Student: A phenylalanine stands out on one strand of our target, a DUF2922 domain-containing protein from Mahella. The binder is an antibody Fv, numbered sequentially along each chain.

Target: MENVLELLFENAAGRAFRITLNDPKPDLTPAQIQSAMALVLSNDIFDLEAGPYTISGANIITTDTTPIELA

Starting design: VH: EVQLVESGGGLVQPGGSLRLSCAASGFTFSDYSMHWVRQAPGKGLEWVASIIIVLDYESYADSVKGRFTISADTSKNTAYLQMNSLRAEDTAVYYCARALPIKSRRLRQPGVSALDYWGQGTLVTVSS VL: DIQMTQSPSSLSASVGDRVTITCRASQSIDDDLAWYQQKPGKAPKLLIYSASSLQSGVPSRFSGSRSGTDFTLTISSLQPEDFATYYCQQYDSSPYTFGQGTKVEIK

Co-folded model of the target and the binder:
């Protein structure tokens, strides 16, 4: 089972920017996630074009792979 | 002027703990990722851990996962490496270095750039 | 994990020689390759980033190039201060692995 945290941002024109974080800490709270996303925007650490961006959401994506045994 | 100064190295017994510090100055600390890279005596460089500070996103080499913890304190402009359950093979000079976070094109993950500034290193010796 | 295979492990050269060091990635890393120089008792120093971009303050005799997953550091005319150990590093994905190093010695 694999977990990925997806952070979603968009600009006024609806252009999306996404960041995925592998193996996120299991005890992350929505408040911690929102604070980190706010810092990404306030520090402009990814130098995004066509700004400014705002937070549009966050998701946990869970992937579970069950191997099928073949003869 | 960019400066990174490591401290906290020393002699420790196997199974012991140490905390390394990397004091940063001359740049906006929170804009960067901080890295620990080690070099055993007479050996090459081995990447150990990194933190993308603004995301609090930690990554570790398999050899230290579960034993070492990287952290950053933005109020002190300092990164740390907490090293627990130390083994003889952890004996090395430990360098801290910085890199800009970048958007990875391959996987929509945060990436890092090259390590453009390094500290002087601090020696950790794990021996009975 | 991405393996970085550096060659040669060591070489001997004279001042003025052209020196070529190679690094092969076990999979595609795009241009996310750096070269570092390390002198004995000193921290590594960044020479080349993004496979071919020269770091500020680094002499123009250093250059980098890429062909697929093969990367090359070239020193066009070796100087006395260039005797050192050189490392490549990929920073495409964690863990951000180094090559094993190439020691350049005085002939």
């Amino acid at each position: 089972m694999e977990n990925v945290l997806e952070l979603l941002f968009e600009n006024a024109a609806g252009r999306a920017f996404r960041i995925t974080l592998n193996d996120p800490k299991p005890d992350l709270t929505p408040a911690q996630i929102q604070s980190a996303m706010a810092l990404v925007l306030s520090n402009d650490i990814f130098d995004l074009e066509a700004g400014p961006y705002t937070i549009s959401g966050a998701n946990i994506i869970t992937t579970d792979t069950t191997p099928i045994e073949l003869a | 002027e960019v400066q990174l100064v490591e401290s906290g190295g020393g002699l420790v017994q196997p199974g012991g703990s140490l905390r390394l510090s990397c004091a940063a100055s001359g740049f906006t600390f929170s804009d960067y990722s901080m890295h620990w890279v080690r070099q055993a005596p007479g050996k090459g460089l081995e990447w150990v851990a990194s933190i993308i500070i603004v995301l609090d996103y930690e990554s570790y080499a398999d050899s230290v996962k579960g034993r070492f913890t990287i952290s950053a304190d933005t109020s002190k402009n300092t990164a740390y490496l907490q090293m627990n359950s130390l083994r003889a093979e952890d004996t090395a000079v430990y360098y801290c270095a910085r890199a800009l976070p970048i958007k990875s094109r391959r996987l929509r993950q945060p990436g890092v750039s090259a390590l453009d500034y390094w500290g002087q290193g601090t020696l950790v010796t794990v021996s009975s | 994990d991405i393996q970085m295979t550096q060659s040669p492990s060591s070489l001997s050269a004279s001042v003025g020689d052209r020196v070529t060091i190679t690094c092969r990635a076990s999979q595609s890393i795009d241009d996310d390759l750096a070269w570092y120089q390390q002198k004995p008792g000193k921290a590594p120093k960044l020479l080349i980033y993004s496979a071919s971009s020269l770091q500020s303050g680094v002499p123009s005799r250093f250059s980098g190039s890429r062909s697929g997953t093969d990367f090359t550091l070239t020193i066009s005319s070796l100087q006395p201060e260039d005797f050192a150990t050189y490392y490549c590093q990929q920073y495409d994905s964690s863990p951000y692995t180094f090559g094993q190093g190439t020691k350049v010695e005085i002939k």

Tutor: That is target F17, in a site made of strands, a helix and loops. Every structure and binding outcome here is computed rather than measured. The starting antibody has no reliable placement on the target.

Student: Would you expect heavy-chain V54D/L55I, in CDR-H2, to loosen its hold?

Tutor: Yes, the predicted hold loosens. Neither design docks convincingly, so contacts cannot explain why. The start remains our reference, the best design so far, on which each step builds.

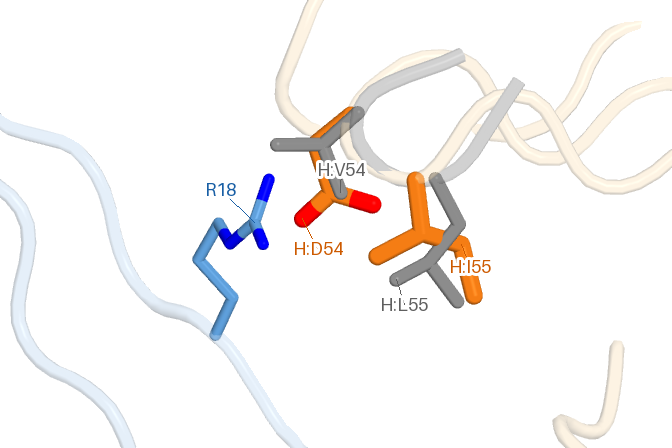
Heavy-chain V54D/L55I near target R18, with the old binder laid onto the new pose, old side chains gray, new ones orange and target residues blue. In every panel, a dashed line is a polar contact in that particular model; the text counts only contacts that most of the models share.

Student: Does heavy-chain P101I/K103Y, in CDR-H3, cost us any binding?

Tutor: No, predicted binding improves greatly, and a definite pose appears. The backbone of heavy-chain I101 hydrogen-bonds to target N43. Heavy-chain Y103 nestles against target F17, I19, D44 and F46, with a backbone hydrogen bond to D44. A ring plausibly suits this largely hydrophobic patch better than charged lysine, though the mutations share the credit. This becomes the reference.

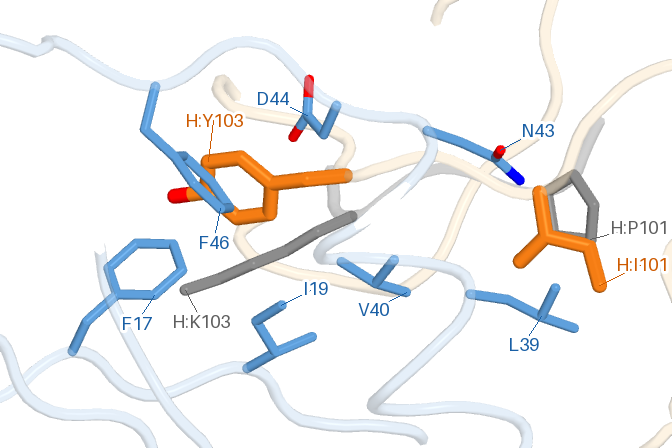
Heavy-chain P101I/K103Y near target F17, I19, N43, D44 and F46, with the old binder laid onto the new pose.

Student: What would you expect from heavy-chain R108M/S113Q, also in CDR-H3?

Tutor: Expect weaker binding, likely. Methionine keeps arginine's main-chain hydrogen bond with target T20, and neither serine nor glutamine finds a steady partner. The losses are indirect: heavy-chain V54 leaves target Q32, and heavy-chain D56 leaves target K25.

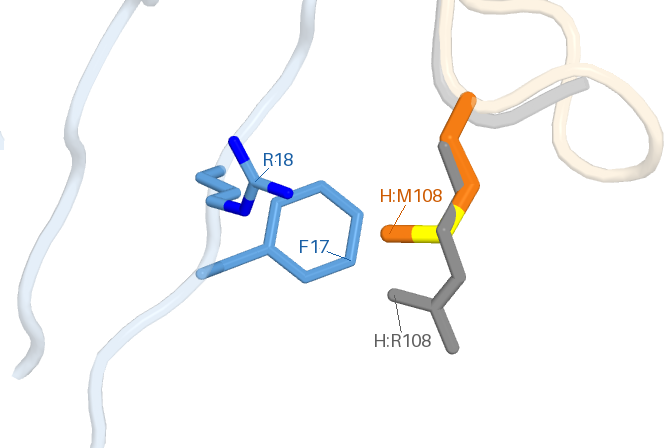
Heavy-chain R108M beside target F17 and R18.

Student: Would heavy-chain L55W/I101Y loosen the hold?

Tutor: Yes, sharply in the prediction, and no dependable pose remains. The leucine lies against target L28 and A36, while the isoleucine's backbone bonds to target N43. Larger rings may not fit beside the helix, but either mutation could be responsible.

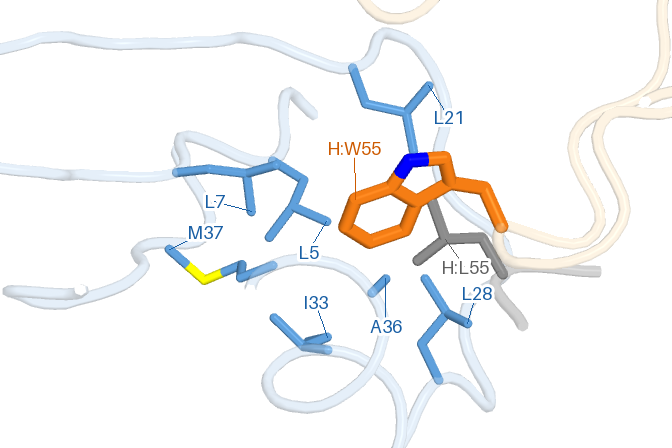
Heavy-chain L55W among target L21, L28, I33 and A36.

Student: Does heavy-chain Y57K/I101L/I102H cost us anything?

Tutor: Yes, predicted binding drops. Lysine preserves tyrosine's contact with target L21 and its bond to the N22 backbone. Leucine keeps the target N43 bond and adds packing against A36 and L39, while histidine trades N43 packing for a hydrogen bond to D44. The cost may lie elsewhere: heavy-chain L55 loses target L28, heavy-chain P110 loses target L21, and heavy-chain D56 approaches the like-charged target D27.

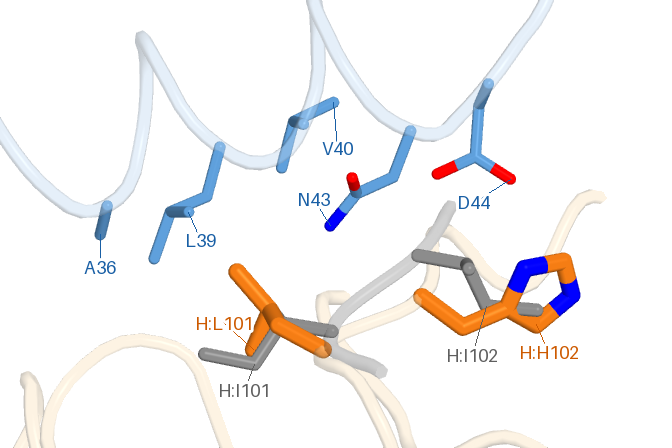
Heavy-chain I101L/I102H near target A36, L39, N43 and D44.

Student: What should we expect from heavy-chain D31Q/Y57S?

Tutor: Expect much weaker binding. In CDR-H1, aspartate rests against target L39, whereas glutamine only grazes N43 and I45. Serine, probably too short to replace tyrosine, hardly reaches target L21 and loses the N22 bond. The antibody shifts, and heavy-chain V54 leaves target Q32 and S35.

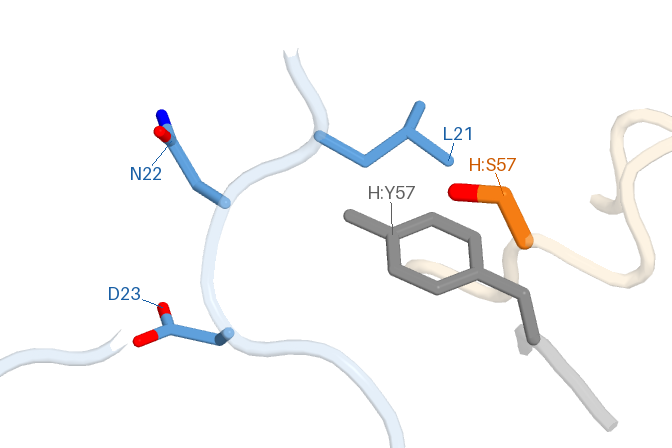
Heavy-chain Y57S beside target L21, N22 and D23.

Student: Would you expect heavy-chain L55F/L100F/R108L to loosen the hold?

Tutor: Yes, the modelled hold is far looser, with no settled placement. In the reference, these positions meet target L28 and A36, target N43, and the target T20 backbone, respectively. The new rings may crowd the helix, although no mutation is isolated.

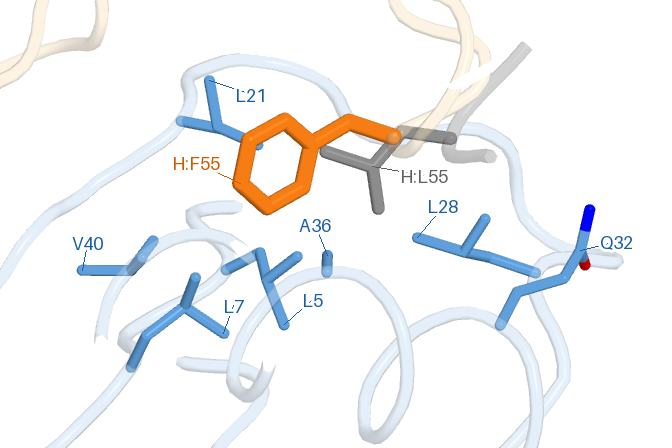
Heavy-chain L55F among target L21, L28, Q32 and A36.

Student: Is there a cost to heavy-chain L55V/D56P?

Tutor: Yes, a large predicted loss, and the docking becomes uncertain. Valine may fall short of target L28 and A36, which leucine reaches. Proline replaces an aspartate lying against target K25 and could also distort CDR-H2.

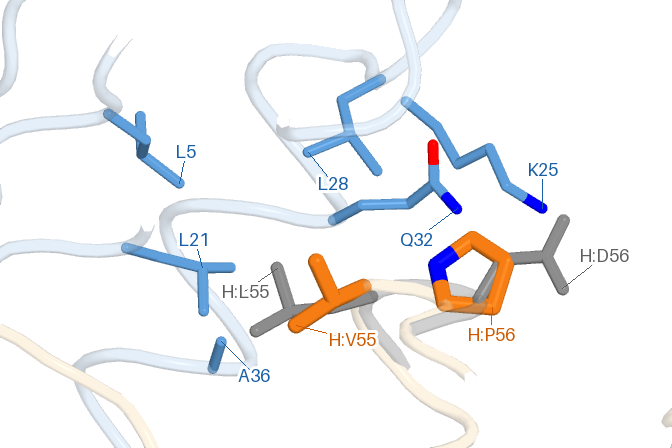
Heavy-chain L55V/D56P laid onto the earlier design's pose, near target K25, L28 and A36.

Student: What would you expect with heavy-chain E58W/R108L/P110K?

Tutor: Expect far weaker binding, without a credible pose. Tryptophan cannot keep glutamate's salt bridge to target K25, and lysine brings charge to where proline touches the hydrophobic target I19 and L21. Either could hurt, as could replacing the arginine whose backbone pairs with target T20.

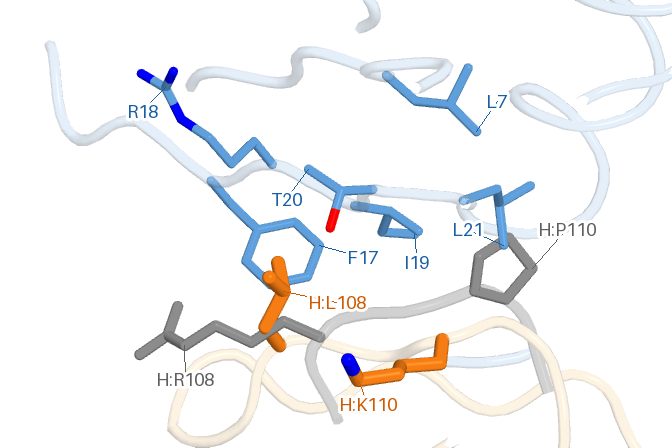
Heavy-chain R108L/P110K near target F17, I19, T20 and L21.

Student: Would heavy-chain L55Y/L100A/Y103F loosen the grip?

Tutor: Yes, the predicted grip is much looser, and the placement is unresolved. The leucines being replaced touch target L28, A36 and N43, and the tyrosine covers the patch around target F17. Phenylalanine keeps the ring, so the leucine mutations seem likelier causes.

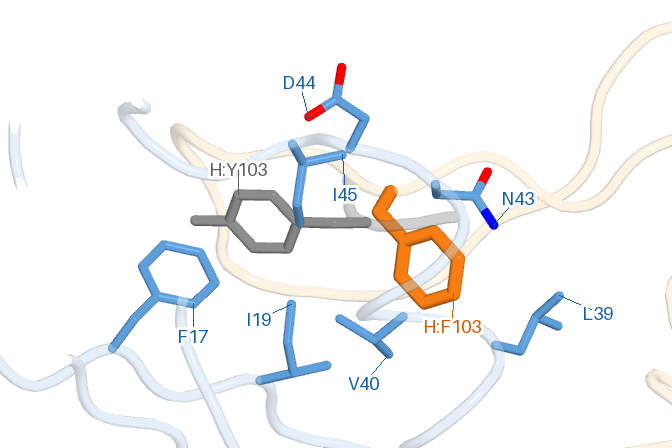
Heavy-chain Y103F among target F17, I19, V40 and D44.

Student: Does heavy-chain I102G/R108M/S113Q cost us binding?

Tutor: No, it gains predicted binding and becomes the reference. Glycine gives up isoleucine's packing against target N43 and only brushes V40 and D44. Methionine now reaches target F17 while keeping the T20 bond, and glutamine hydrogen-bonds to the target N43 backbone. Heavy-chain Y103 gains target V40, though some CDR-H2 contacts go.

The same mutations without I102G fare worse in step three, so glycine makes the difference in this combination. Its flexibility may let the loop settle where the other side chains can engage.

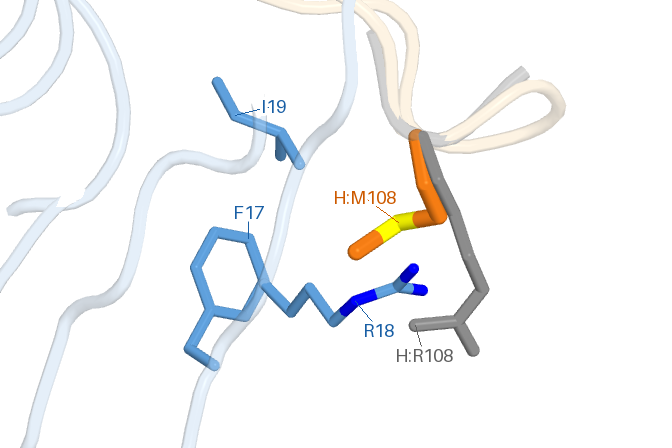
Heavy-chain R108M beside target F17, R18 and I19.

Student: What would you expect from heavy-chain M108K/Q113S?

Tutor: Expect weaker binding, probably. Lysine retains the backbone bond with target T20 but loses the F17 packing, and serine drops the bond to target N43. That suggests these side-chain contacts help, although heavy-chain V54 also loses target Q32.

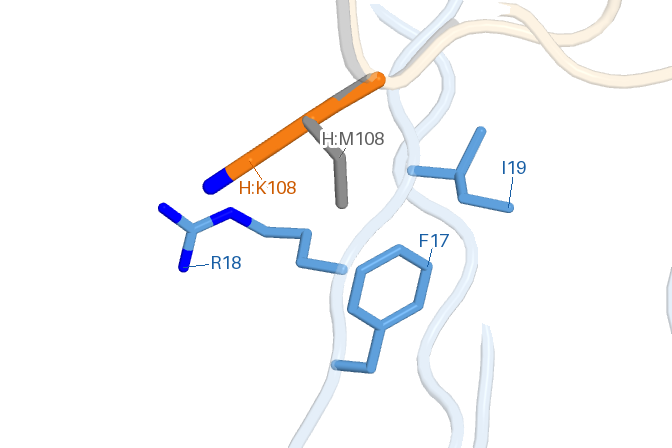
Heavy-chain M108K beside target F17, R18 and I19.

Student: Would you expect heavy-chain Y57N/P110L to loosen the hold?

Tutor: No, the predicted hold tightens, and this is the new reference. Asparagine touches target L21, as tyrosine does. Leucine gives up proline's contact with target I19, keeps L21 and adds a main-chain hydrogen bond with T20. Proline lacks an amide hydrogen, so replacing it may improve pairing with the strand, though neither mutation is tested alone. Meanwhile heavy-chain L55 gains target L28 and Q32, and heavy-chain Y103 loses its bond to target D44.

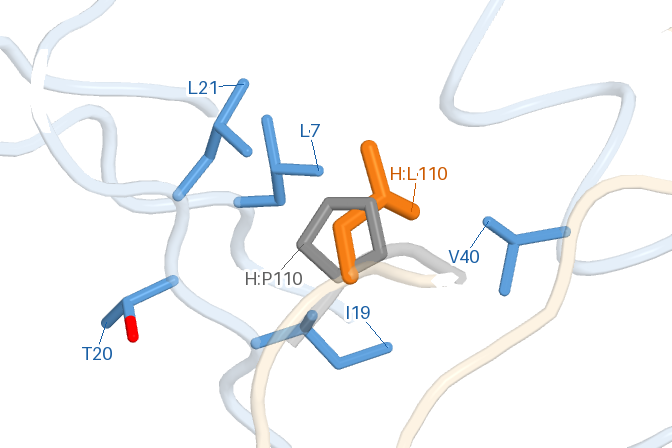
Heavy-chain P110L near target I19, T20 and L21.

Student: Does heavy-chain I101Y/Y103W/L110T cost anything?

Tutor: Yes, predicted binding falls steeply, and no trustworthy pose survives. The isoleucine sits against target L39, the tyrosine against target F17, I19, I45 and F46, and the leucine along target T20 and L21. The larger rings may overfill their spaces, while threonine offers less hydrophobic surface.

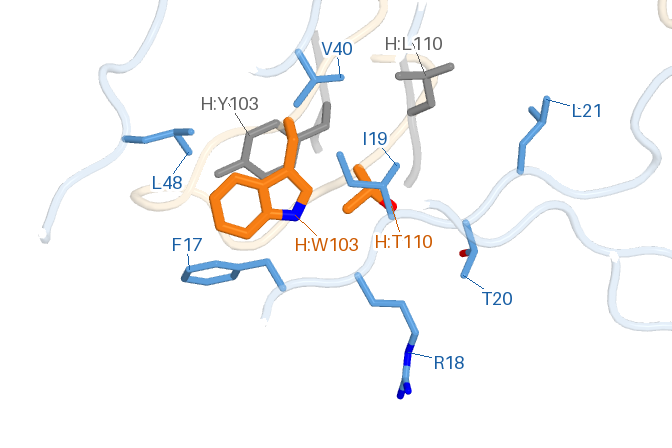
Heavy-chain Y103W/L110T near target F17, I19, T20 and L21.

Student: What should we expect with heavy-chain N57H/I101K?

Tutor: Expect much weaker binding. Histidine keeps target L21 and adds a bond to the N22 backbone. Lysine still touches target L39, but the backbone bond to N43 disappears. Heavy-chain L100 also leaves target N43, and heavy-chain V54 loses its bond to target Q32. Charge beside the helix's hydrophobic face may unsettle these contacts.

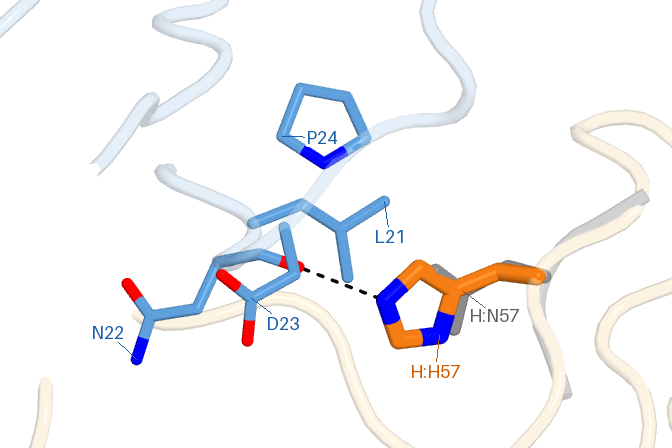
Heavy-chain N57H beside target L21, N22, D23 and P24.

Student: Would heavy-chain E58N/Q109N/L110H loosen the hold?

Tutor: Yes, greatly in the prediction, and the pose shifts. Neutral heavy-chain N58 loses the salt bridge to target K25, and heavy-chain N109 loses already faint strand contacts. Histidine abandons target T20 and L21 for F17 and the R18 backbone, which apparently does not compensate.

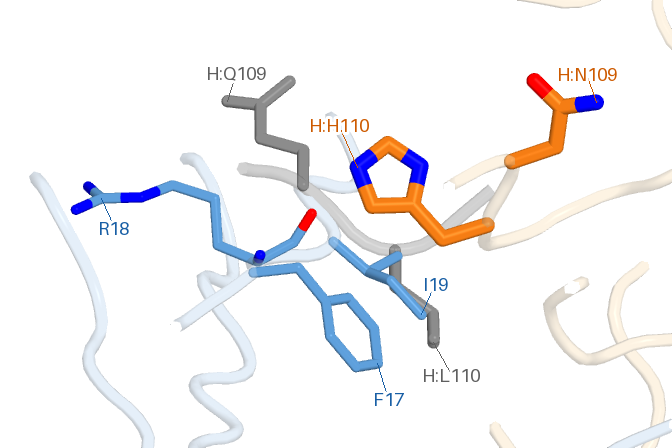
Heavy-chain Q109N/L110H near target F17, R18 and I19, with the old binder laid onto the new pose.

Student: Does heavy-chain Y103D/R105V cost us binding?

Tutor: Yes, the computed loss is large. Aspartate keeps only target I19 from tyrosine's patch, and valine loses arginine's hydrogen bond to the target I45 backbone. A short, charged side chain probably suits this oily surface poorly, though both mutations may contribute.

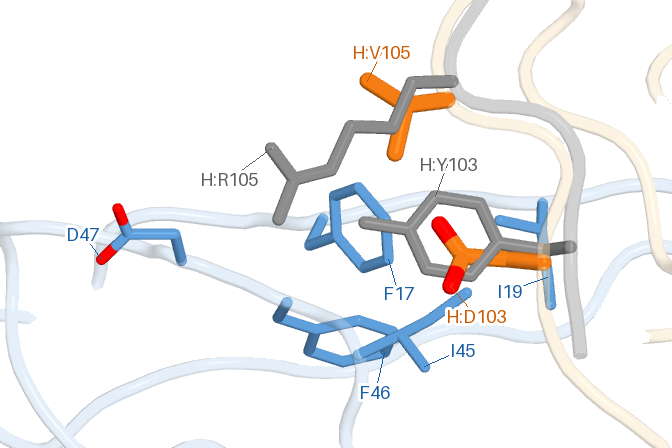
Heavy-chain Y103D/R105V near target F17, I19, I45 and F46.

Student: What would you expect from heavy-chain L100R/Y103F?

Tutor: Expect roughly unchanged binding, so the reference stays. Arginine lies against target N43 as leucine does. Phenylalanine keeps target F17, I19 and F46, though not I45, suggesting that the ring matters more than the hydroxyl.

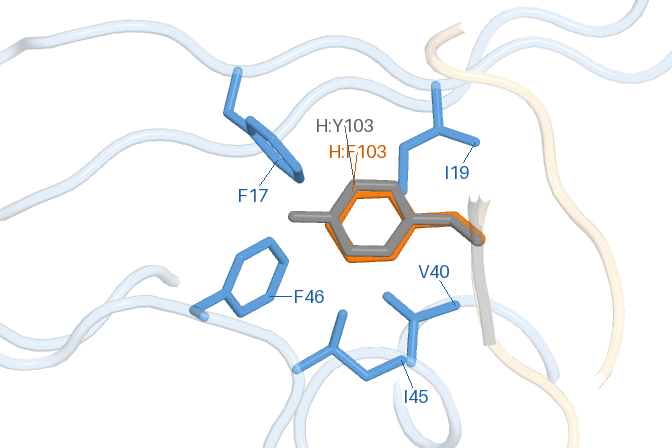
Heavy-chain Y103F among target F17, I19, I45 and F46.

Student: Which design is best overall?

Tutor: The one from step thirteen, predicted to bind far better than the start, with a well-defined interface. It carries heavy-chain Y57N/P101I/I102G/K103Y/R108M/P110L/S113Q and no light-chain mutations.

Final design: VH: EVQLVESGGGLVQPGGSLRLSCAASGFTFSDYSMHWVRQAPGKGLEWVASIIIVLDNESYADSVKGRFTISADTSKNTAYLQMNSLRAEDTAVYYCARALIGYSRRLMQLGVQALDYWGQGTLVTVSS VL: DIQMTQSPSSLSASVGDRVTITCRASQSIDDDLAWYQQKPGKAPKLLIYSASSLQSGVPSRFSGSRSGTDFTLTISSLQPEDFATYYCQQYDSSPYTFGQGTKVEIK

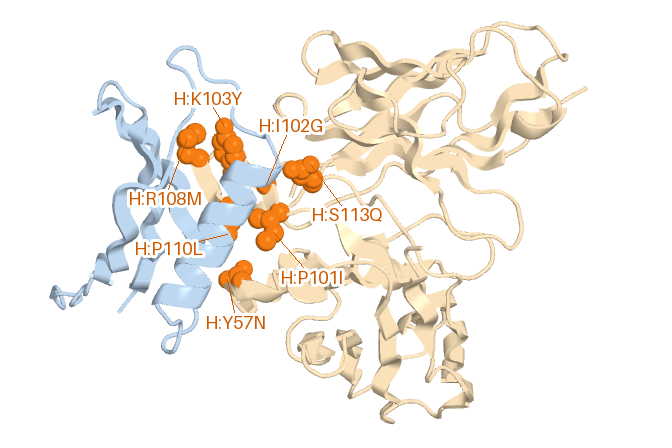
The whole final complex, with the target pale blue, the binder pale orange and side chains that differ from the start as orange spheres.

Student: So what does this target want from a binder?

Tutor: In CDR-H3, the predictions favor tyrosine or phenylalanine at heavy-chain 103, against target F17, I19 and F46. They favor hydrophobic heavy-chain M108 and L110, whose backbones pair with target T20 while their side chains cover target F17 and L21. Heavy-chain I101 meets target L39 and N43, heavy-chain R105 bonds to the target I45 backbone, and heavy-chain G102 seems to help the loop fit.

In CDR-H2, they favor leucine at heavy-chain 55, against target L28, Q32, I33 and A36, and an acid at heavy-chain 58, opposite target K25.

They disfavor rings or valine at heavy-chain 55, tyrosine or lysine at 101, charge at 103, and polar or charged side chains at 110. Because the mutations come in groups, these preferences remain inferences.